Biochemist: The target is a PRC-barrel domain-containing protein from Halanaerobium: MLRKLNDLKGFTVQGKKKELGKASDFYFDQDHFVLRYLVLETDGWLKQEQTLISTDEIEAVDYNKKEIKTAMTAEELENGPSLEKNKPISKIMEEKVVKYYDWPLYWASSTPGGVPTIPAGTKMREKLFDFETLTDEEKQEKEEELDSNLRSLNEISGYEIQAVDKSFAKVKDLFVDEEDWLIRYLLIDTRKILPAKKVIIAPEWIRHISWDRKQVFIKKSKKEIKNAPKYKEDDAEKLVDREYEKDLYDYYDEPEYW

The starting design is a 90-residue minibinder: MDLREVFRDYREGRYRNFAEADRAIIEVLRREGLDERAAEYFEGDIRGLNDDPRRQIRRLRFYLQNIPRNPELREARRVLRAELRRLRAQ

This is the structural model for those sequences.
């Protein structure tokens, strides 16, 4: 079942032994469109005001209790790498986090849904373990050269949609599949142009995301998007069902992902 | 042999461990159209494969996140998702 990420914001993060805090944001990688981390906001028990928890550590989401359950403990998080406030997560910071917690090294693949590069994957794993031997200058240069793959829900919310012909709408939300943490859709608010109409776009139809311009560039025209099957918001538990998805993919003449 | 048979055979104890079953998964994916570079990437990532269901869930998610979403591998993705659901329900 697909869930809107904004519905998960503010959920309590329940650890193995105690409540750890709340999920204040989510990070996805822009190459695969996979939800990789939640941002844990603590109530003062952690020296860092916030830290990351990998979605691989999430055991369950309880929508009735508004809880995200993890087997992680406060002890495991206390000595983790510190996040810098109001900054995107750098590649160097992500590498530290992955090394510390032994989380998946997912960025070995260089293209969404594409073929991973085995030599790059092997080299990246070696670089991860060799990072501490770099000089401060080399670390700075690496971080500047390797912009973070991670993008946050809070940041992308409100980005303008740039169709092939013109810009016209804004990103409202993201849909995630909790089984595999794949982001299946962007929810687009077109209310400024079309009253009370929302539409969804698959990440495979994105050309690229410009963080400078705060825009999402898509392969479809404004007219194609405006005329897409209407998305019904009022059915919270069934916001995106298979029948709607079949209509959507038939409309765009795109291959079904399912 | 297809992926359903691999998972059935694993559940029936016909593999020594999940790592052996995983090699069979990669071989089926190769036959079904997974590119050799991708297959070599999956073979190179041996982190923590064992009979722990949490490690198996992580591996199945890793496949679903990284194999191409093309028509040739659609049935493979369906079987991987079904097995992931089964493991999570335990």
């Amino acid at each position: 079942m697909l869930r809107k990420l904004n519905d998960l914001k503010g959920f309590t993060v329940q650890g193995k032994k105690k409540e750890l805090g709340k999920a204040s944001d989510f990070y996805f990688d822009q190459d695969h469109f996979v939800l990789r981390y939640l941002v844990l906001e603590t109530d003062g028990w952690l020296k860092q005001e916030q830290t990351l928890i990998s979605t691989d550590e999430i055991e369950a989401v309880d929508y009735n209790k508004k809880e995200i359950k993890t087997a992680m403990t406060a002890e495991e998080l206390e000595n983790g790498p510190s996040l810098e406030k109001n900054k995107p997560i750098s590649k160097i910071m992500e590498e530290k986090v992955v090394k510390y917690y032994d989380w998946p090294l997912y960025w070995a693949s260089s293209t969404p849904g594409g073929v991973p590069t085995i030599p790059a994957g092997t080299k990246m794993r070696e670089k991860l373990f060799d990072f501490e031997t770099l000089t401060d200058e080399e670390k700075q240069e690496k971080e500047e050269e390797l912009d973070s793959n991670l993008r946050s829900l809070n940041e992308i919310s409100g980005y303008e949609i740039q169709a092939v012909d013109k810009s016209f709408a804004k990103v409202k939300d993201l849909f995630v599949d909790e089984e595999d943490w794949l982001i299946r859709y962007l929810l687009i608010d077109t209310r400024k142009i079309l009253p009370a109409k929302k539409v969804i776009i698959a990440p495979e139809w994105i050309r690229h995301i410009s963080w400078d311009r705060k825009q999402v560039f898509i392969k479809k025209s404004k007219k194609e998007i405006k005329n897409a099957p209407k998305y019904k918001e009022d059915d919270a538990e069934k916001l995106v069902d298979r029948e709607y998805e079949k209509d959507l993919y038939d409309y765009y003449d795109e291959p079904e992902y399912w | 042999m297809d992926l359903r048979e691999v998972f059935r055979d694993y559940r029936e104890g016909r593999y020594r461990n999940f790592a052996e079953a995983d090699r069979a998964i990669i071989e089926v994916l190769r036959r079904e159209g997974l590119d050799e570079r991708a297959a070599e990437y999956f073979e190179g990532d041996i982190r923590g494969l064992n009979d722990d269901p949490r490690r198996q869930i992580r591996r199945l998610r890793f496949y679903l996140q990284n194999i191409p979403r093309n028509p040739e591998l659609r049935e493979a993705r369906r079987v991987l998702r079904a097995e992931l659901r089964r493991l999570r329900a335990q």

What is the site like?

Structural biologist: It mixes acidic target residues, including D56, E57, D177, E179 and D180, with aromatic ones such as W181, Y257 and W258. All structures and binding effects here are computed predictions, not experimental measurements.

Biochemist: Binder R77, in helix 5, hydrogen-bonds to the target's Y257 backbone. Does R77Y compromise recognition of the target?

Structural biologist: Yes, predicted recognition is compromised. Tyrosine bonds to target R184 instead, and binder R69 loses its bond to target H32, apparently a poor exchange. The starting design stays.

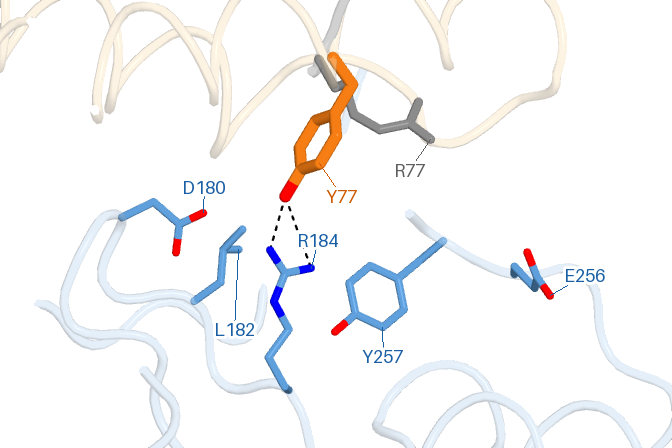
R77Y with target R184 and Y257; the old side chain is gray, the new orange and target residues blue. In every panel, a dashed line is a polar contact in that particular model; the description keeps to bonds found in a majority of the models.

Biochemist: In the same helix, R78 bonds to the target's W258 backbone and R85 forms a salt bridge with target E179. Gain, loss or no change from R78N+R85V?

Structural biologist: A predicted gain, making this the running best. N78 has no stable contact, V85 rests against E179, and binder R81 gains a salt bridge to target D177. Thinning out crowded arginines may help those remaining, though this design cannot separate the mutations.

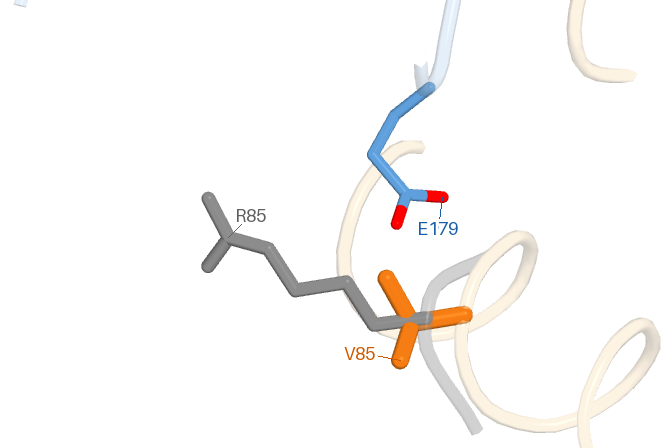
R85V with target E179.

Biochemist: In binder helix 4, R58 pairs with target D56, while Q65 touches target V34 and hydrogen-bonds to target R36 and the D180 backbone. Briefly: R58K+Q65K and binding?

Structural biologist: The pair greatly impairs predicted binding. K58 hardly reaches D56; K65 pairs with it instead, but sits near positively charged R36. Repulsion and lost bonds could both contribute.

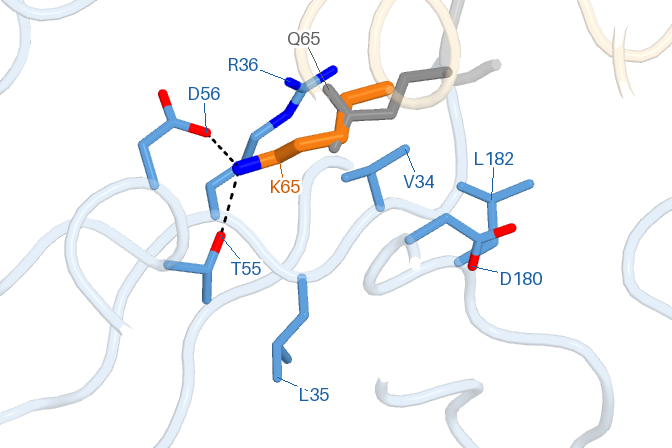
Q65K with target V34, R36, D56 and D180.

Biochemist: Binder N66, in helix 4, hydrogen-bonds to target S109, and L84, in helix 5, leans on target E179. Tell me what N66L+L84N does to affinity.

Structural biologist: It lowers predicted affinity. Both contacts become marginal and the binder shifts. Leucine's side chain cannot hydrogen-bond and asparagine offers less nonpolar surface, so either could be responsible.

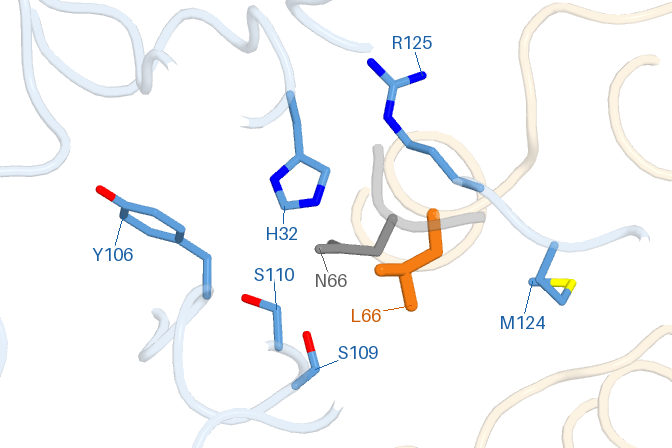
N66L with target Y106, S109 and S110.

Biochemist: Binder V85 lies against target E179. Is binding preserved in the V85R variant?

Structural biologist: Yes, essentially preserved in the prediction. The salt bridge returns, but binder R81 and R88 lose contacts with E179, perhaps cancelling the benefit. This points to R78N as the likelier source of the earlier gain. The running best keeps valine.

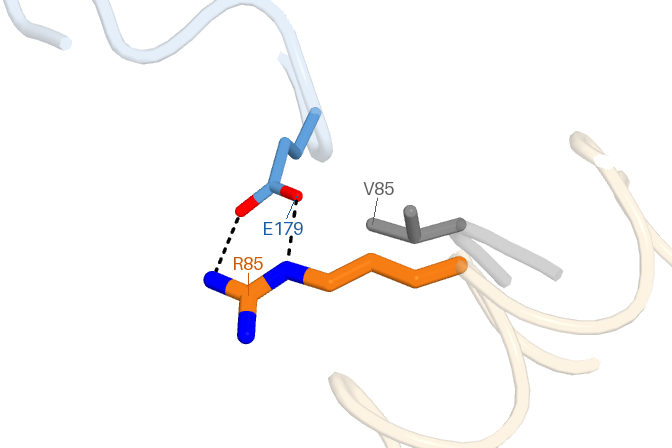
V85R with target E179.

Biochemist: Binder Q65 bonds to target R36 and D180, and binder R77 to target Y257. True or false: relative to the running best, Q65W+R77I would favor binding.

Structural biologist: False; it is expected to disfavor binding strongly. The binder cannot be placed reliably, so there are no contacts to interpret. Losing polar bonds or adding bulk might be responsible.

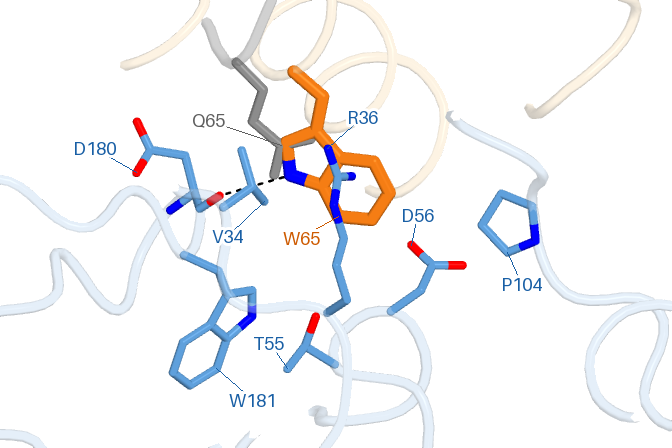
Q65W with target V34, R36 and D180.

Biochemist: Binder R61, in helix 4, bonds to the target's E179 backbone and lies against its D180 and W181. Does R61M compromise recognition?

Structural biologist: Yes, modelled recognition suffers. Methionine only grazes target D56, E179 and W181. It is long and flexible but lacks arginine's charge and hydrogen-bond donors, which probably suit this acidic loop.

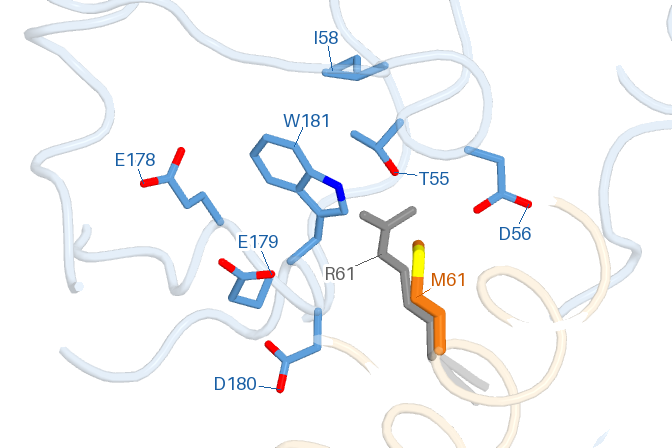
R61M with target D56, E179, D180 and W181.

Biochemist: Binder A38, in helix 3, has no lasting target contact; R81, in helix 5, pairs with target D177 and touches E179. Gain, loss or no change from A38G+R81E?

Structural biologist: A large predicted loss. E81 puts negative charge beside D177, plausibly turning attraction into repulsion. G38 still has no lasting contact, but glycine could also loosen its helix.

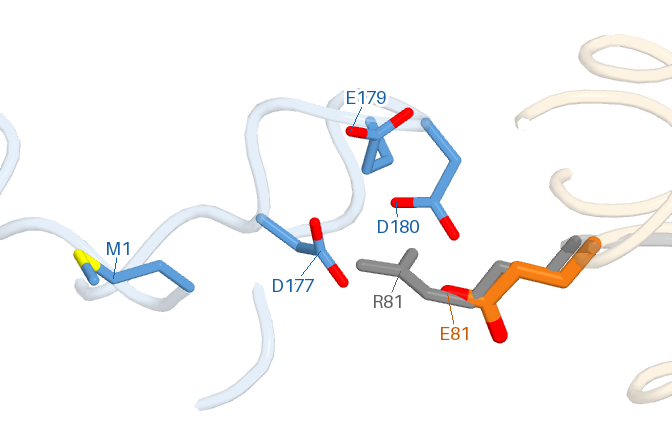
R81E with target D177, E179 and D180.

Biochemist: Binder R37, in helix 3, touches target V115, while binder R61 engages the target's E179 loop. Briefly: R37S+R61W and binding?

Structural biologist: They severely impair computed binding, leaving no trustworthy arrangement of the complex. A rigid tryptophan may fit poorly where arginine lay, but there are no contacts to confirm that.

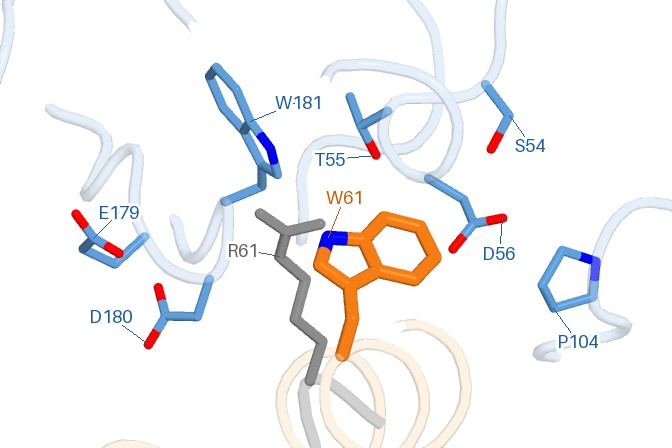
R61W with target D56, E179, D180 and W181.

Biochemist: Staying with binder R37 and its contact with target V115, tell me what R37A does to affinity.

Structural biologist: It leaves predicted affinity about unchanged. Alanine just brushes target G114 and V115, suggesting that the long side chain contributes little. The running best retains R37.

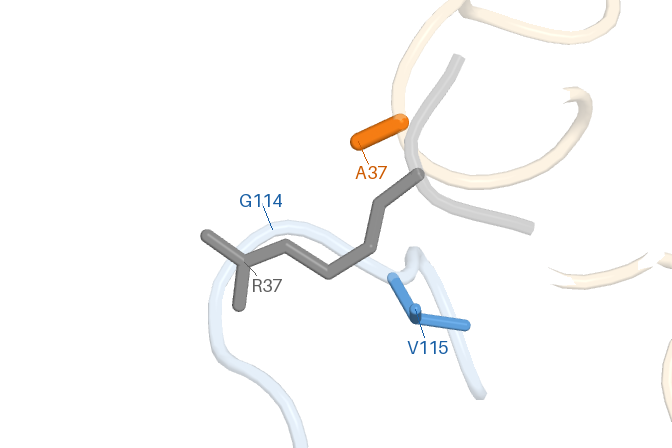
R37A with target G114 and V115, the old binder laid onto the new pose.

Biochemist: Binder R58 forms a salt bridge with target D56. Is binding preserved in the R58H variant?

Structural biologist: No, predicted binding is reduced. Histidine touches D56 without the salt bridge, and binder R47 loses its own with target D102. A shorter, mostly neutral side chain probably serves this acidic patch less well.

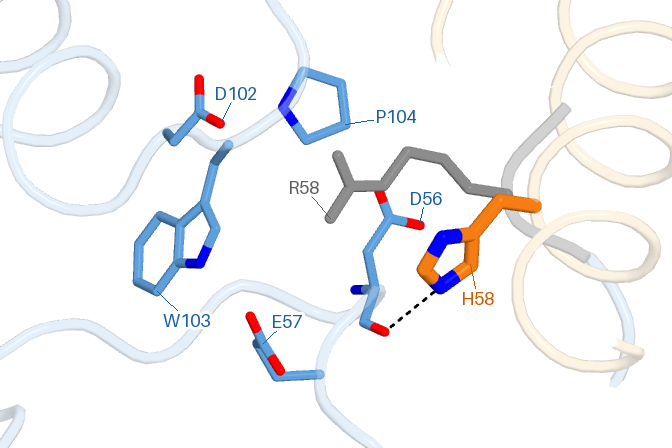
R58H with target D56, E57 and D102.

Biochemist: Binder Y41, in helix 3, sits against target A108 and S109, and binder R61 against target D180 and W181. True or false: relative to the running best, Y41K+R61L would favor binding.

Structural biologist: False; it is predicted to disfavor binding heavily. The binder moves, K41 meets target V115, and L61 scarcely reaches the acidic loop. Losing either the aromatic packing or arginine's hydrogen bond could matter.

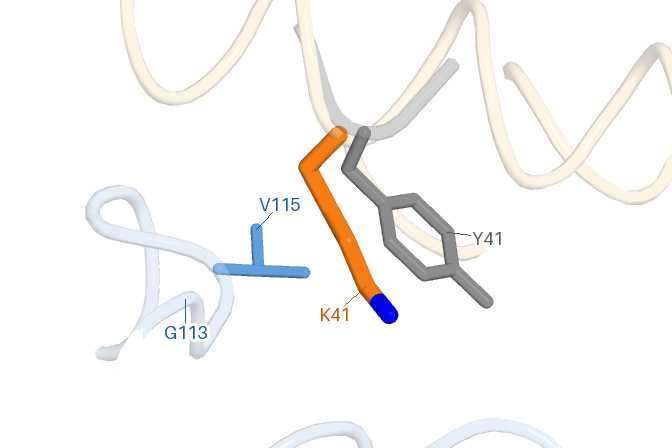
Y41K with target G113 and V115, the old binder overlaid on the new pose.

Biochemist: Binder R74, in helix 5, lies along target Y257 and W258, bonding to the latter's backbone as binder R61 does to target E179's. Does R61N+R74I compromise recognition?

Structural biologist: Yes, severely, in the prediction. The binder shifts, N61 makes only glancing contact, and I74 keeps Y257 but not W258. Both backbone bonds disappear, which may loosen separate parts of the interface together.

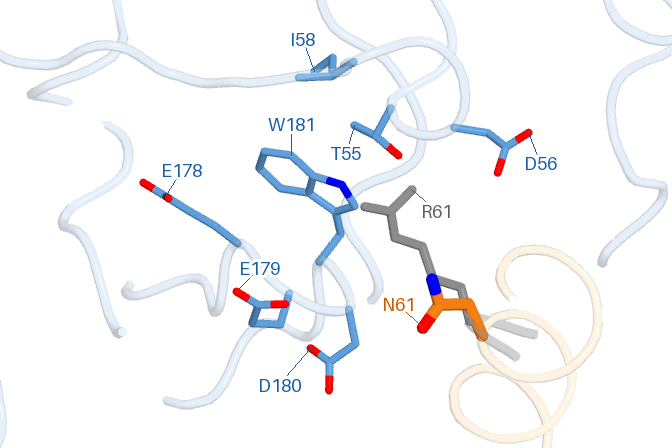
R61N with target E179, D180 and W181.

Biochemist: In the running best, binder R74 still contacts target Y257 and W258. Gain, loss or no change from R74E?

Structural biologist: A large computed loss. Glutamate merely skims target R242, the binder repositions, and its Q65 loses the bond to target R36. Arginine likely anchors this end through packing and a hydrogen bond that glutamate cannot donate.

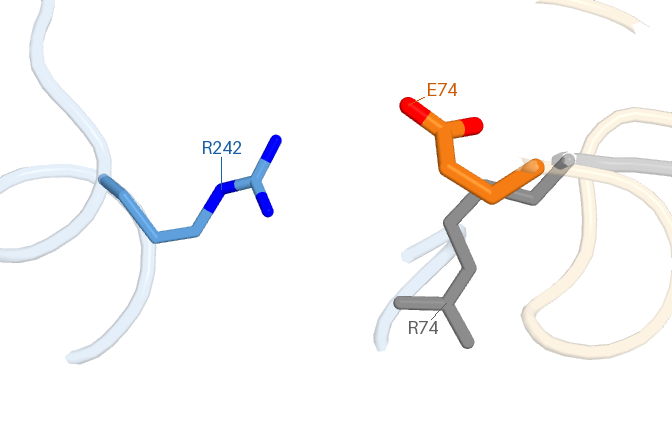
R74E with target R242, the old binder superimposed on the new pose.

Biochemist: Back to binder R61, with its bond to target E179 and packing against D180 and W181. Briefly: R61H and binding?

Structural biologist: It sharply impairs predicted binding. Histidine keeps the backbone bond and adds a hydrogen bond to target D56, but loses the packing, while binder R58 switches from D56 to target E57. Hydrogen bonding alone seems insufficient; arginine's reach and charge probably count too.

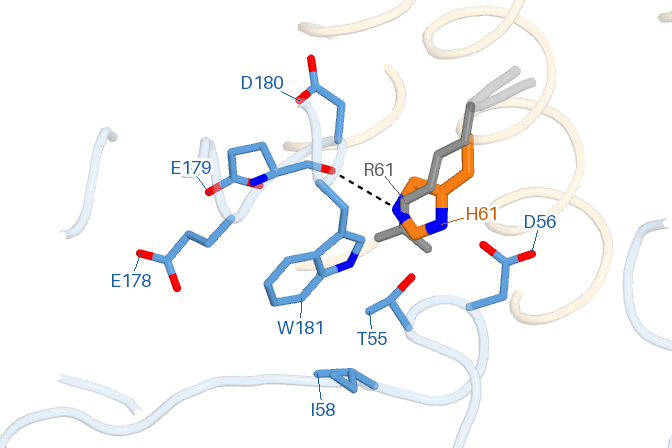
R61H with target D56, E179, D180 and W181.

Biochemist: Binder N66 hydrogen-bonds to target S109. Tell me what N66S does to affinity.

Structural biologist: It raises predicted affinity, giving a new running best. Serine contacts S109 only faintly. Binder R58 gains a salt bridge to target E57, while binder R54 and R69 lose theirs to target E57 and E204. A smaller polar residue may fit more easily, but the contacts don't clearly explain the gain.

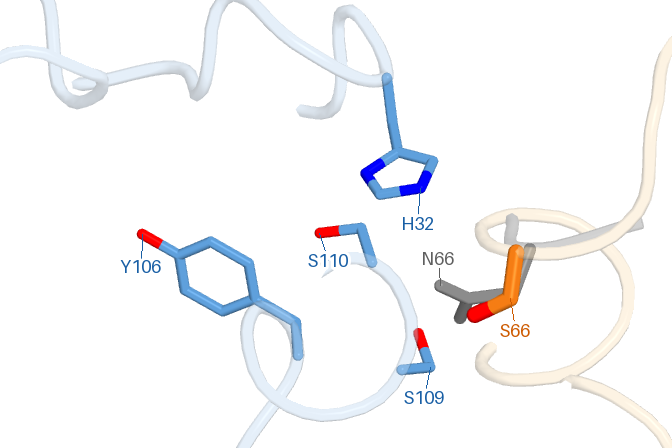
N66S with target H32, Y106, S109 and S110.

Biochemist: Which design is best overall?

Structural biologist: N66S+R78N+R85V, which has a confidently modelled interface and is predicted to bind better than the start: MDLREVFRDYREGRYRNFAEADRAIIEVLRREGLDERAAEYFEGDIRGLNDDPRRQIRRLRFYLQSIPRNPELREARNVLRAELVRLRAQ

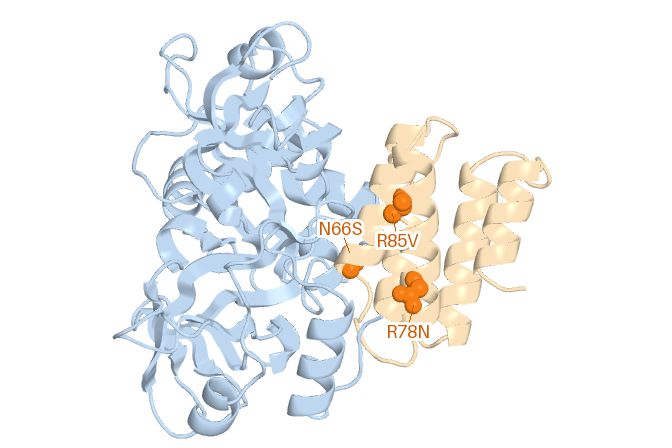
The final complex, target pale blue and binder pale orange, with the side chains of N66S+R78N+R85V as orange spheres.

Biochemist: So what does this target want from a binder?

Structural biologist: The predictions favor well-placed arginines on binder helices 4 and 5. Single mutations support R58 at target D56 and E57, R61 at the target's E179 loop, and R74 and R77 at the target's aromatic end. Paired mutations suggest, less firmly, keeping binder Y41 aromatic, Q65 neutral and polar, R81 positive and L84 nonpolar.

Not every binder arginine appears necessary: position 37 tolerates alanine, 85 takes valine or arginine, and 78 seems better as asparagine. Small, polar serine is favored at 66. The predictions argue against acidic residues at 74 and probably 81, histidine at 58, tyrosine at 77, and every replacement tried at 61.